# Designing a minibinder against a Leuconostoc amidase family protein

Target sequence: TVTGAMKTGFQKVGSKQVYYGDDGIMRYGEQKIAGKWYLFDTVTGAMKTGFQKVGSKQVYYGDDGIMRYGEQKIAGKWYLFDTVTGAMKTGFQKVGSKQVYYGDDGIMRYGEQKIAGKWYLFDTVTGAMKN

Starting binder sequence: QNHQQRMQRLQSIMAGLQPKLQQVQRALQMYQRKLQRLQQQNKQEKDGRKKADIEFDIMVAQQDVRDAQEWIQDLQREIRRVRRQMQ

Structure prediction before any mutation:
């Protein structure tokens, strides 16, 4: 070896955050660490944050690298992420007692919306469907 | 060497994919059970307004089932791709 010390855990390598397992080997891709899901670049191992496409699904990692679930306000817009998988939800959804609508961009819709040829009215503050 | 480093990277990617697949498979089972419960409730409900609410919830659960099924297919494809690269 070049050194006598094994690196483990979260480490800063240059400007990037990486993770070494207990075996001293850098982790790549989707990883569950201490019960939380992270995403590391598959080539460099750099921890990813923000919106990420995983397969055909969109997910969101906070600035701490941890996947977000449930209702999330991001840059002033409301999104909904599956509470089990973290997948961003679109279309008609039930949030608490409210029937709401998220566009294809994941963002909650308000006011008058034409959806599949039919008009709906969503509360301008809560997004709750009125009709 | 480059081969050993590439193999370690691929093994790490695979080790994360398998528990993710299990997680999404569990979500699918949960949503399928929810859909079955909602469909039974809808058969028993006589009030038109309450049936409409149940039908809304059925639509949402059907979306959840489809989304989980799609992600499982994606994960299975990715697992196969990674396995081929490890040969």
């Amino acid at each position: 070896t070049v050194t006598g010390a094994m690196k483990t855990g979260f480490q800063k390598v240059g400007s990037k955050q990486v993770y070494y397992g207990d075996d001293g080997i850098m982790r790549y891709g989707e990883q569950k660490i201490a019960g939380k899901w992270y995403l590391f670049d598959t080539v460099t191992g750099a921890m990813k944050t923000g919106f990420q496409k995983v397969g055909s699904k969109q997910v969101y990692y906070g600035d701490d690298g941890i996947m977000r679930y449930g209702e999330q306000k991001i840059a002033g817009k409301w999104y909904l992420f599956d509470t089990v998988t973290g997948a961003m939800k679109t279309g008609f959804q039930k949030v608490g007692s409210k029937q709401v609508y998220y566009g294809d961009d994941g963002i909650m819709r308000y006011g008058e919306q034409k959806i599949a040829g039919k008009w709906y009215l969503f509360d301008t503050v809560t997004g709750a469907m009125k009709n | 060497q480059n081969h050993q480093q590439r193999m370690q990277r691929l093994q790490s990617i695979m080790a994360g994919l398998q528990p993710k697949l299990q997680q999404v498979q569990r979500a699918l089972q949960m949503y399928q059970r929810k859909l079955q419960r909602l469909q039974q409730q809808n058969k028993q409900e006589k009030d038109g307004r309450k049936k409409a609410d149940i039908e809304f919830d059925i639509m949402v659960a059907q979306q959840d089932v489809r989304d989980a099924q799609e992600w499982i297919q994606d994960l299975q494809r990715e697992i196969r791709r990674v396995r081929r690269q490890m040969q």

The target is an N-acetylmuramoyl-L-alanine amidase family protein from Leuconostoc, possibly a single domain of it. The 87-residue binder meets it with two helices. Helix 1 runs from the target's Tyr28 and Thr42, past Trp37, to the loop carrying Asp82, Val84 and Thr85. Helix 2 starts at the target's Phe92 and Lys94 and passes Lys89 on its way to Lys57 and Ser56.

All structures and binding changes here are computed predictions, and none has been measured. Each candidate is made from, and compared with, the best design so far, called the baseline.

## Contacts along the two helices

Candidate 1 combines Arg9His and Glu70Arg. The binder's Arg9 rests on target Tyr28 and Val43 and hydrogen-bonds to the Thr42 backbone, while its Glu70 bonds to target Ser56 and forms a salt bridge with Lys57. Given these mutations, the candidate is expected to bind far less well than the baseline. His9 reaches only target Tyr28, and Arg70 merely leans on target Ser56. Shorter reach at 9 and a positive charge near a lysine could both contribute.

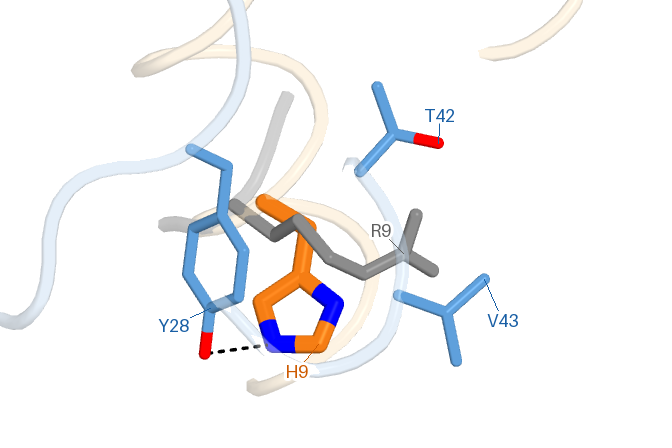
Arg9His beside target Tyr28, Thr42 and Val43, with the old side chain gray, the new one orange and target residues blue. In every panel, a dashed line is a polar contact in that particular model; the text follows the consensus of the predictions, so the two can differ.

Candidate 2 carries Ser12Pro and Gln63Leu. The binder's Ser12 touches target Arg27 and hydrogen-bonds to Gln31 and the Tyr28 backbone, whereas its Gln63 only grazes the target. The predicted consequence is impaired binding. Pro12 keeps the Arg27 contact and a backbone bond to Gln31 but loses the serine's side-chain bonds, and Leu63 stays marginal. Proline, which lacks a hydroxyl and strains helices, is the likelier cause, though the pair is not separated.

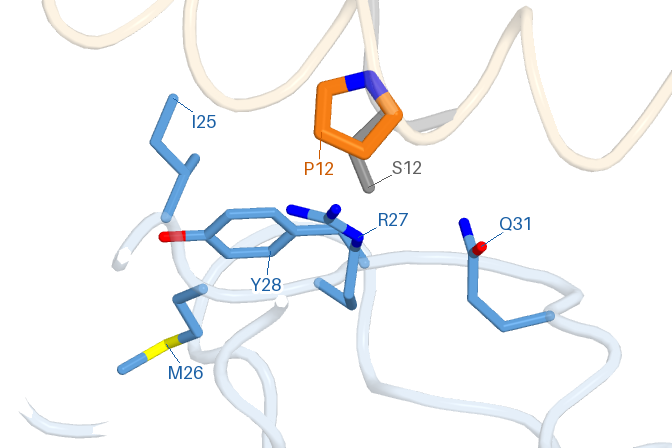
Ser12Pro with target Arg27, Tyr28 and Gln31.

Candidate 3, Trp71Gln, replaces a large ring lying against target Val54, Lys57, Thr85 and Ala87. Owing to this mutation, the modelled complex strengthens, and the candidate becomes the baseline. Gln71 keeps only the Lys57 contact, and binder Asp67 now also packs against that lysine. A slimmer polar side chain may let helix 2 settle more comfortably around it.

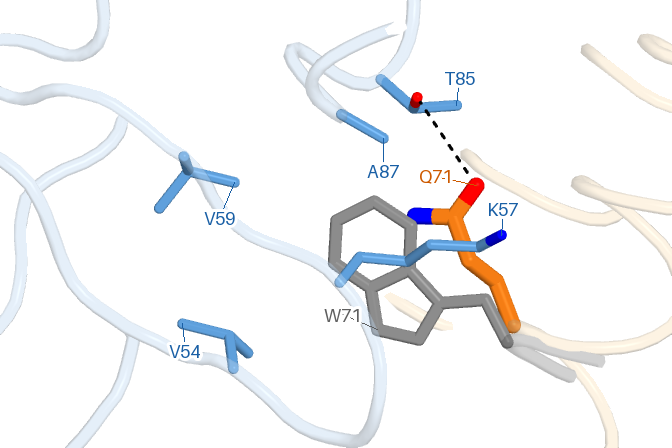
Trp71Gln among target Val54, Lys57, Thr85 and Ala87.

## Helix 2 near the target's Phe92 strand

Candidate 4, Phe56Gln, removes a ring seated against target Phe92, Gln93, Lys94 and Gln99. The computed effect on binding is negative. Gln56 engages only target Gln99, to which it hydrogen-bonds, and binder Val60 loses contact with target Gln93. The polar bond apparently cannot replace the broad surface that the ring covers.

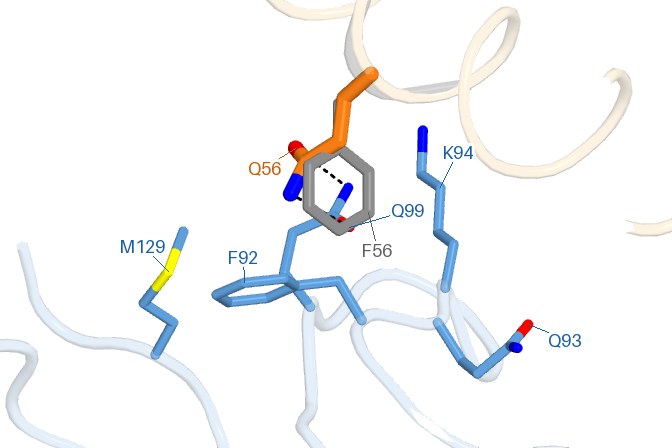
Phe56Gln with target Phe92, Gln93, Lys94 and Gln99.

Candidate 5 pairs Phe56Pro, at the same ring, with Gln63Phe, where the baseline glutamine now hydrogen-bonds to the target's Thr90 backbone. The pair is worth a look because it is predicted to impair binding. Pro56 scarcely reaches target Gln99, Phe63 finds no lasting partner, and binder Met59 comes off target Phe92. This again suggests that the ring at 56 matters, although the lost bond at 63 may add to the cost.

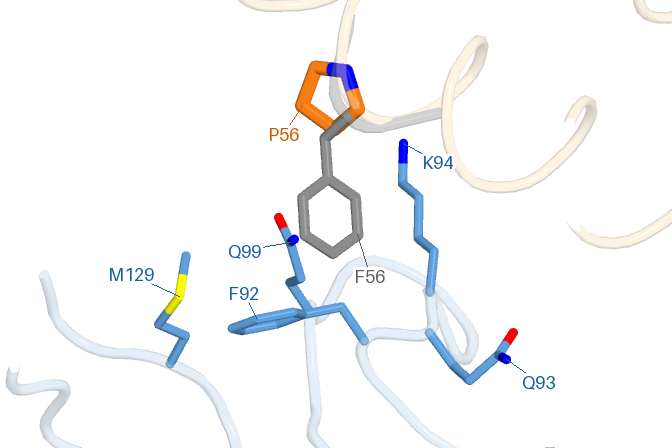
Phe56Pro with target Phe92, Gln93, Lys94 and Gln99.

Candidate 6 introduces Asp57Ser and Asp64Tyr. The binder's Asp57 forms a salt bridge with target Lys94. Its Asp64 forms one with target Lys89 but also sits near the negative target Asp82. After these mutations, the binder is predicted to bind more tightly, and both enter the baseline. Tyr64 lies against Asp82 and Lys89, and Ser57 hydrogen-bonds to Lys94. Binder Asp53 and Asp67 take over the salt bridges to Lys94 and Lys89, respectively, so a repulsion seems to be relieved without leaving either lysine unpaired.

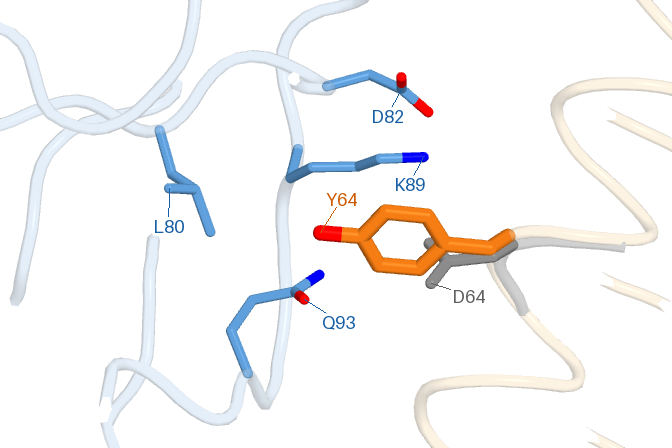
Asp64Tyr among target Leu80, Asp82, Lys89 and Gln93.

## Around the target's Lys57 and Tyr28

Candidate 7 makes Leu17Gln and Glu70Lys. The binder's Leu17 only brushes target Glu30, while its Glu70 pairs with target Lys57. Given both mutations, binding is expected to fall far short of the baseline. Gln17 has no stable contact, and Lys70 hardly reaches target Ser56. As in candidate 1, reversing the charge at 70 removes the salt bridge, a plausible cause even though neither candidate tests it alone.

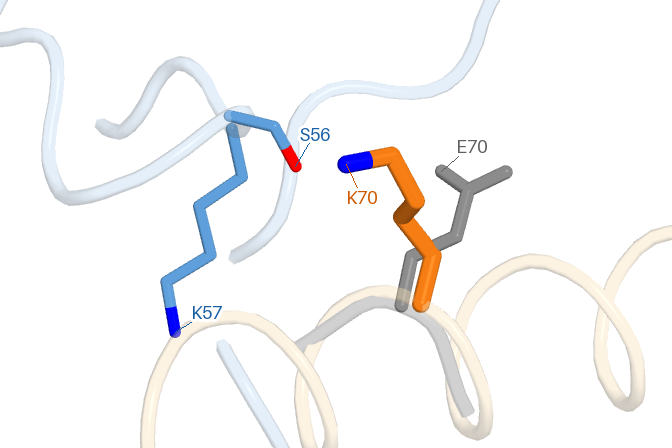
Glu70Lys beside target Ser56 and Lys57.

Candidate 8 changes the binder by Arg9Tyr, at a residue spanning target Tyr28, Thr42 and Val43. What follows is a large predicted loss of binding. Tyr9 keeps Tyr28 and Thr42, including the backbone bond, but misses Val43. Binder Ile13 also loses target Thr42, and binder Tyr64 loses target Asp82. A rigid ring may fit less well than flexible arginine, though these modest changes only partly explain so large a drop.

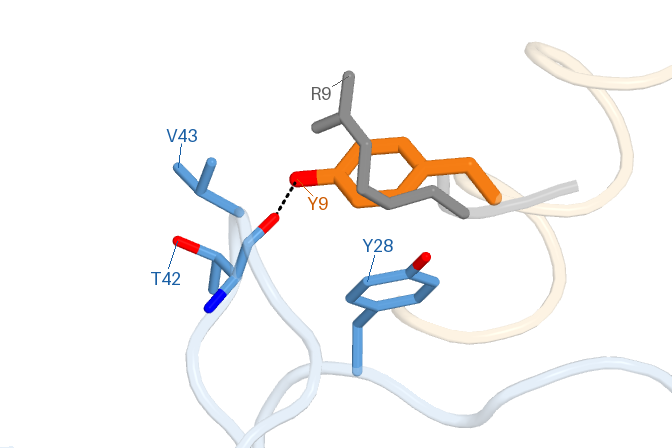
Arg9Tyr with target Tyr28, Thr42 and Val43.

Candidate 9, Lys20Glu, reverses the charge of a side chain lying along target Glu30 and Trp37. Owing to this mutation, the modelled complex weakens sharply. Glu20 keeps the Trp37 contact and gains a salt bridge to target Lys57, but brings a negative charge close to Glu30. Binder Gln23, Val24 and Tyr31 all lose packing, which suggests that repulsion unsettles this stretch of helix 1.

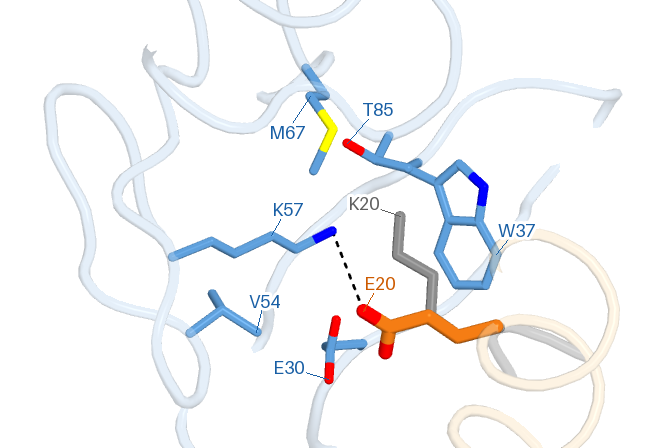
Lys20Glu with target Glu30, Trp37 and Lys57.

Candidate 10 combines Gln71Arg and Asp74His. The binder's Gln71 touches target Lys57 and now bonds to Thr85, while its Asp74 sits against target Gly55 and bonds to the backbone and side chain of Ser56. The predicted effect on binding is strongly negative. The binder shifts on the target, leaving Arg71 just within reach of target Thr42 and His74 without a steady partner. The larger side chains probably cannot reproduce the close polar fit, but their separate shares are unknown.

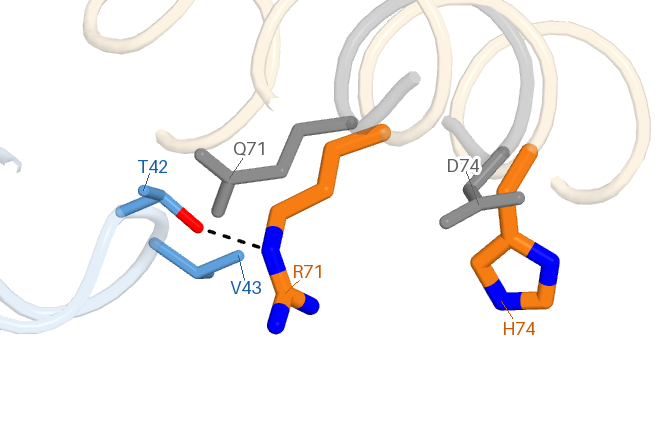
Gln71Arg and Asp74His with target Thr42 and Val43, the old binder overlaid on the new pose.

Candidate 11, Asp67His, replaces an acid that bridges target Lys57 and Lys89. It deserves attention because it is predicted to impair binding severely. The binder can no longer be placed reliably, so no new contacts can be read. A negative charge between these lysines appears to be an important anchor.

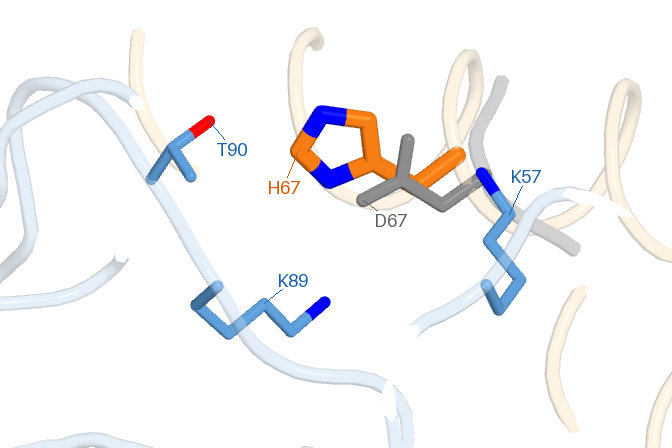
Asp67His with target Lys57, Lys89 and Thr90.

Candidate 12 carries Ile13Tyr and Asp53Glu. The binder's Ile13 nestles against target Tyr28 and Thr42, and its Asp53 pairs with target Lys94. After these mutations, the binder is expected to hold much more loosely. Tyr13 contacts target Gly29 instead, and Glu53 loses the salt bridge despite keeping its charge. Either side chain may be too long for its site.

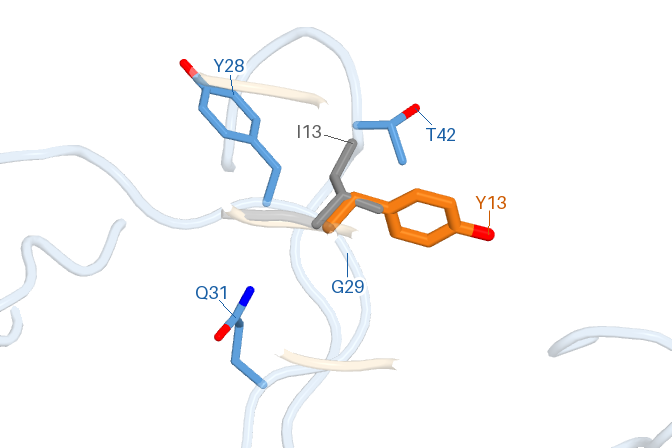
Ile13Tyr among target Tyr28, Gly29, Gln31 and Thr42.

Candidate 13 joins Arg9His to Tyr64Val. The arginine spans target Tyr28, Thr42 and Val43, and the tyrosine covers target Asp82 and Lys89. Given this pair, predicted binding falls far below the baseline. No dependable binding pose emerges, so contacts cannot explain the result, though shortening side chains on both helices may remove too much support.

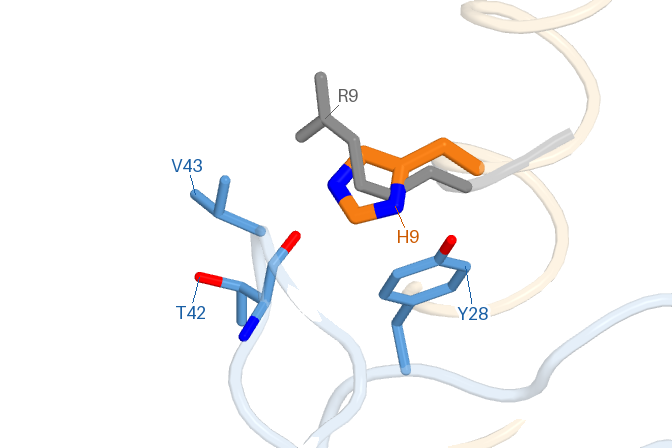
Arg9His with target Tyr28, Thr42 and Val43, the candidate overlaid on the earlier design's pose.

Candidate 14 changes that same arginine alone, by Arg9Glu. What follows is a severe impairment of computed binding. Glu9 makes no persistent contact, and binder Gln8 and Tyr64 lose target Ile25 and Asp82, respectively. Together with the histidine and tyrosine results, this suggests that the site favors arginine's combination of length, flexibility and hydrogen-bond donors.

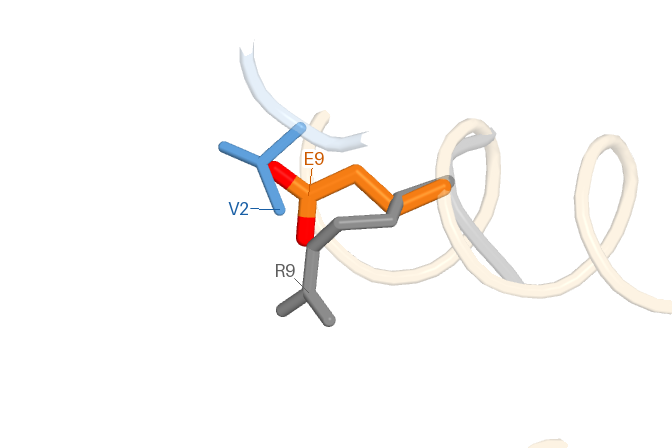
Arg9Glu with target Val2, the old binder overlaid on the new pose.

## The target's Lys94, Trp37 and Asp82 patches

Candidate 15 makes Asp53Asn and Ser57Ala, at residues that hold target Lys94 by a salt bridge and a hydrogen bond, respectively. Owing to these mutations, the complex is predicted to weaken. Asn53 only skims target Gln99, and Ala57 has no regular contact. The likely cost is that Lys94 loses these polar partners.

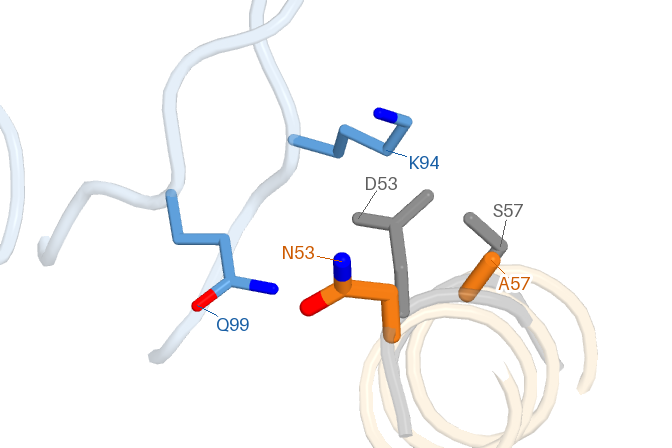
Asp53Asn and Ser57Ala with target Lys94 and Gln99.

Candidate 16 combines Lys20Arg and Gln23Ile. The binder's Lys20 lies along target Glu30 and Trp37, and its Gln23 hydrogen-bonds to target Trp37 and the Val84 backbone. The predicted effect on binding is positive, and both mutations join the baseline. Arg20 keeps the lysine's contacts and adds a salt bridge to target Glu30, packing against Met67 and Thr85, and a bond to the Thr85 backbone. Ile23 gives up the hydrogen bonds but stays against Trp37. Arginine's wider reach may explain the gain, though a nonpolar neighbor for the tryptophan could also help.

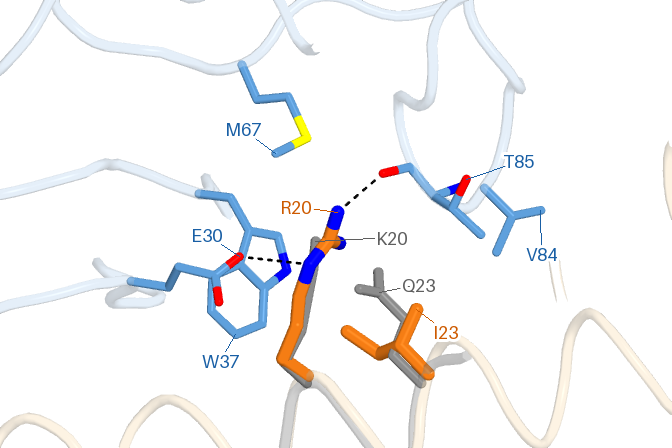
Lys20Arg and Gln23Ile among target Glu30, Trp37, Met67, Val84 and Thr85.

Candidate 17 carries Ser57Ile and Asp74Ser. The binder's Ser57 bonds to target Lys94, and its Asp74 to the backbone and side chain of target Ser56. The pair is of interest because it lowers predicted binding. Ile57 touches Lys94 without a hydrogen bond, and binder Asp53 loses its salt bridge there. Ser74 keeps the backbone bond to Ser56 but not the side-chain one. Weaker polar contact at either end of helix 2 could be responsible.

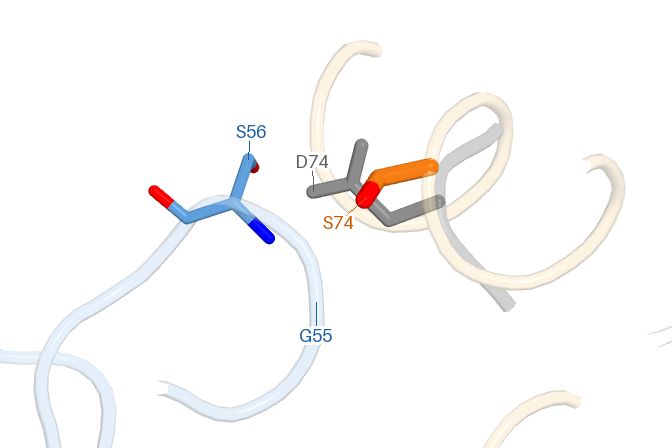
Asp74Ser beside target Gly55 and Ser56.

Candidate 18, Tyr64Asp, returns the position covering target Asp82 and Lys89 to its starting residue. After this mutation, the binder is expected to bind more loosely. Asp64 regains its salt bridge to Lys89 but again sits near Asp82, and binder Asp67 loses its own bridge to that lysine. This isolates part of candidate 6 and supports a benefit from Tyr64 itself, probably because it packs here without charge repulsion.

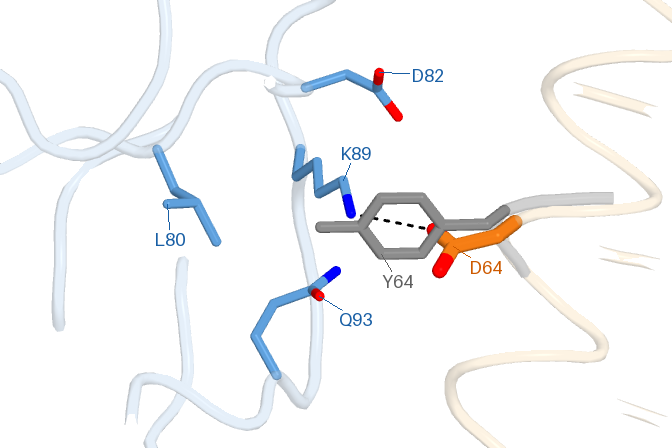
Tyr64Asp among target Leu80, Asp82, Lys89 and Gln93.

## The whole interface

The best design is candidate 16, which carries Lys20Arg, Gln23Ile, Asp57Ser, Asp64Tyr and Trp71Gln. It is predicted to bind far better than the starting binder, with a confidently modelled interface.

Final binder sequence: QNHQQRMQRLQSIMAGLQPRLQIVQRALQMYQRKLQRLQQQNKQEKDGRKKADIEFSIMVAQQYVRDAQEQIQDLQREIRRVRRQMQ

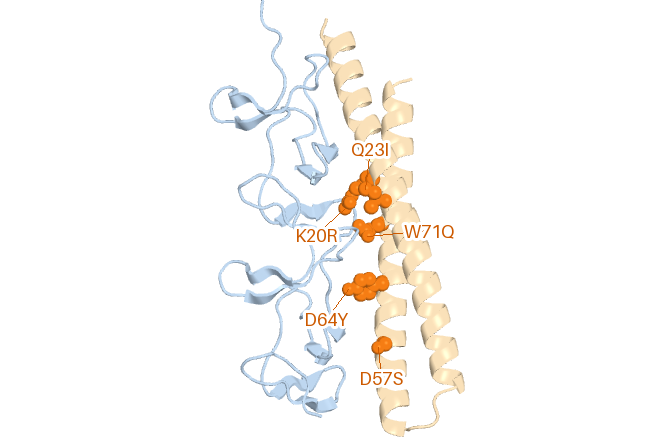
The final complex, with the target pale blue, the binder pale orange and side chains that differ from the start as orange spheres.

On helix 1, the predictions favor arginine at 9, reaching across target Tyr28, Thr42 and Val43. They also favor arginine at 20 beside target Glu30, together with isoleucine at 23 on Trp37. Paired mutations suggest keeping the small hydrogen-bonding Ser12 and the compact nonpolar Ile13.

On helix 2, they favor aromatic rings at 56 and 64, glutamine over tryptophan at 71, and aspartate at 67 between target Lys57 and Lys89. Evidence from pairs also supports binder Asp53 and Ser57 at target Lys94, binder Glu70 at target Lys57, and binder Asp74 at target Ser56.

The predictions disfavor acids next to target Glu30 or Asp82, even when these gain a salt bridge elsewhere. Less directly, they argue against positive charge at binder position 70, bulky residues at 13 or 74, and proline in the contacting helices.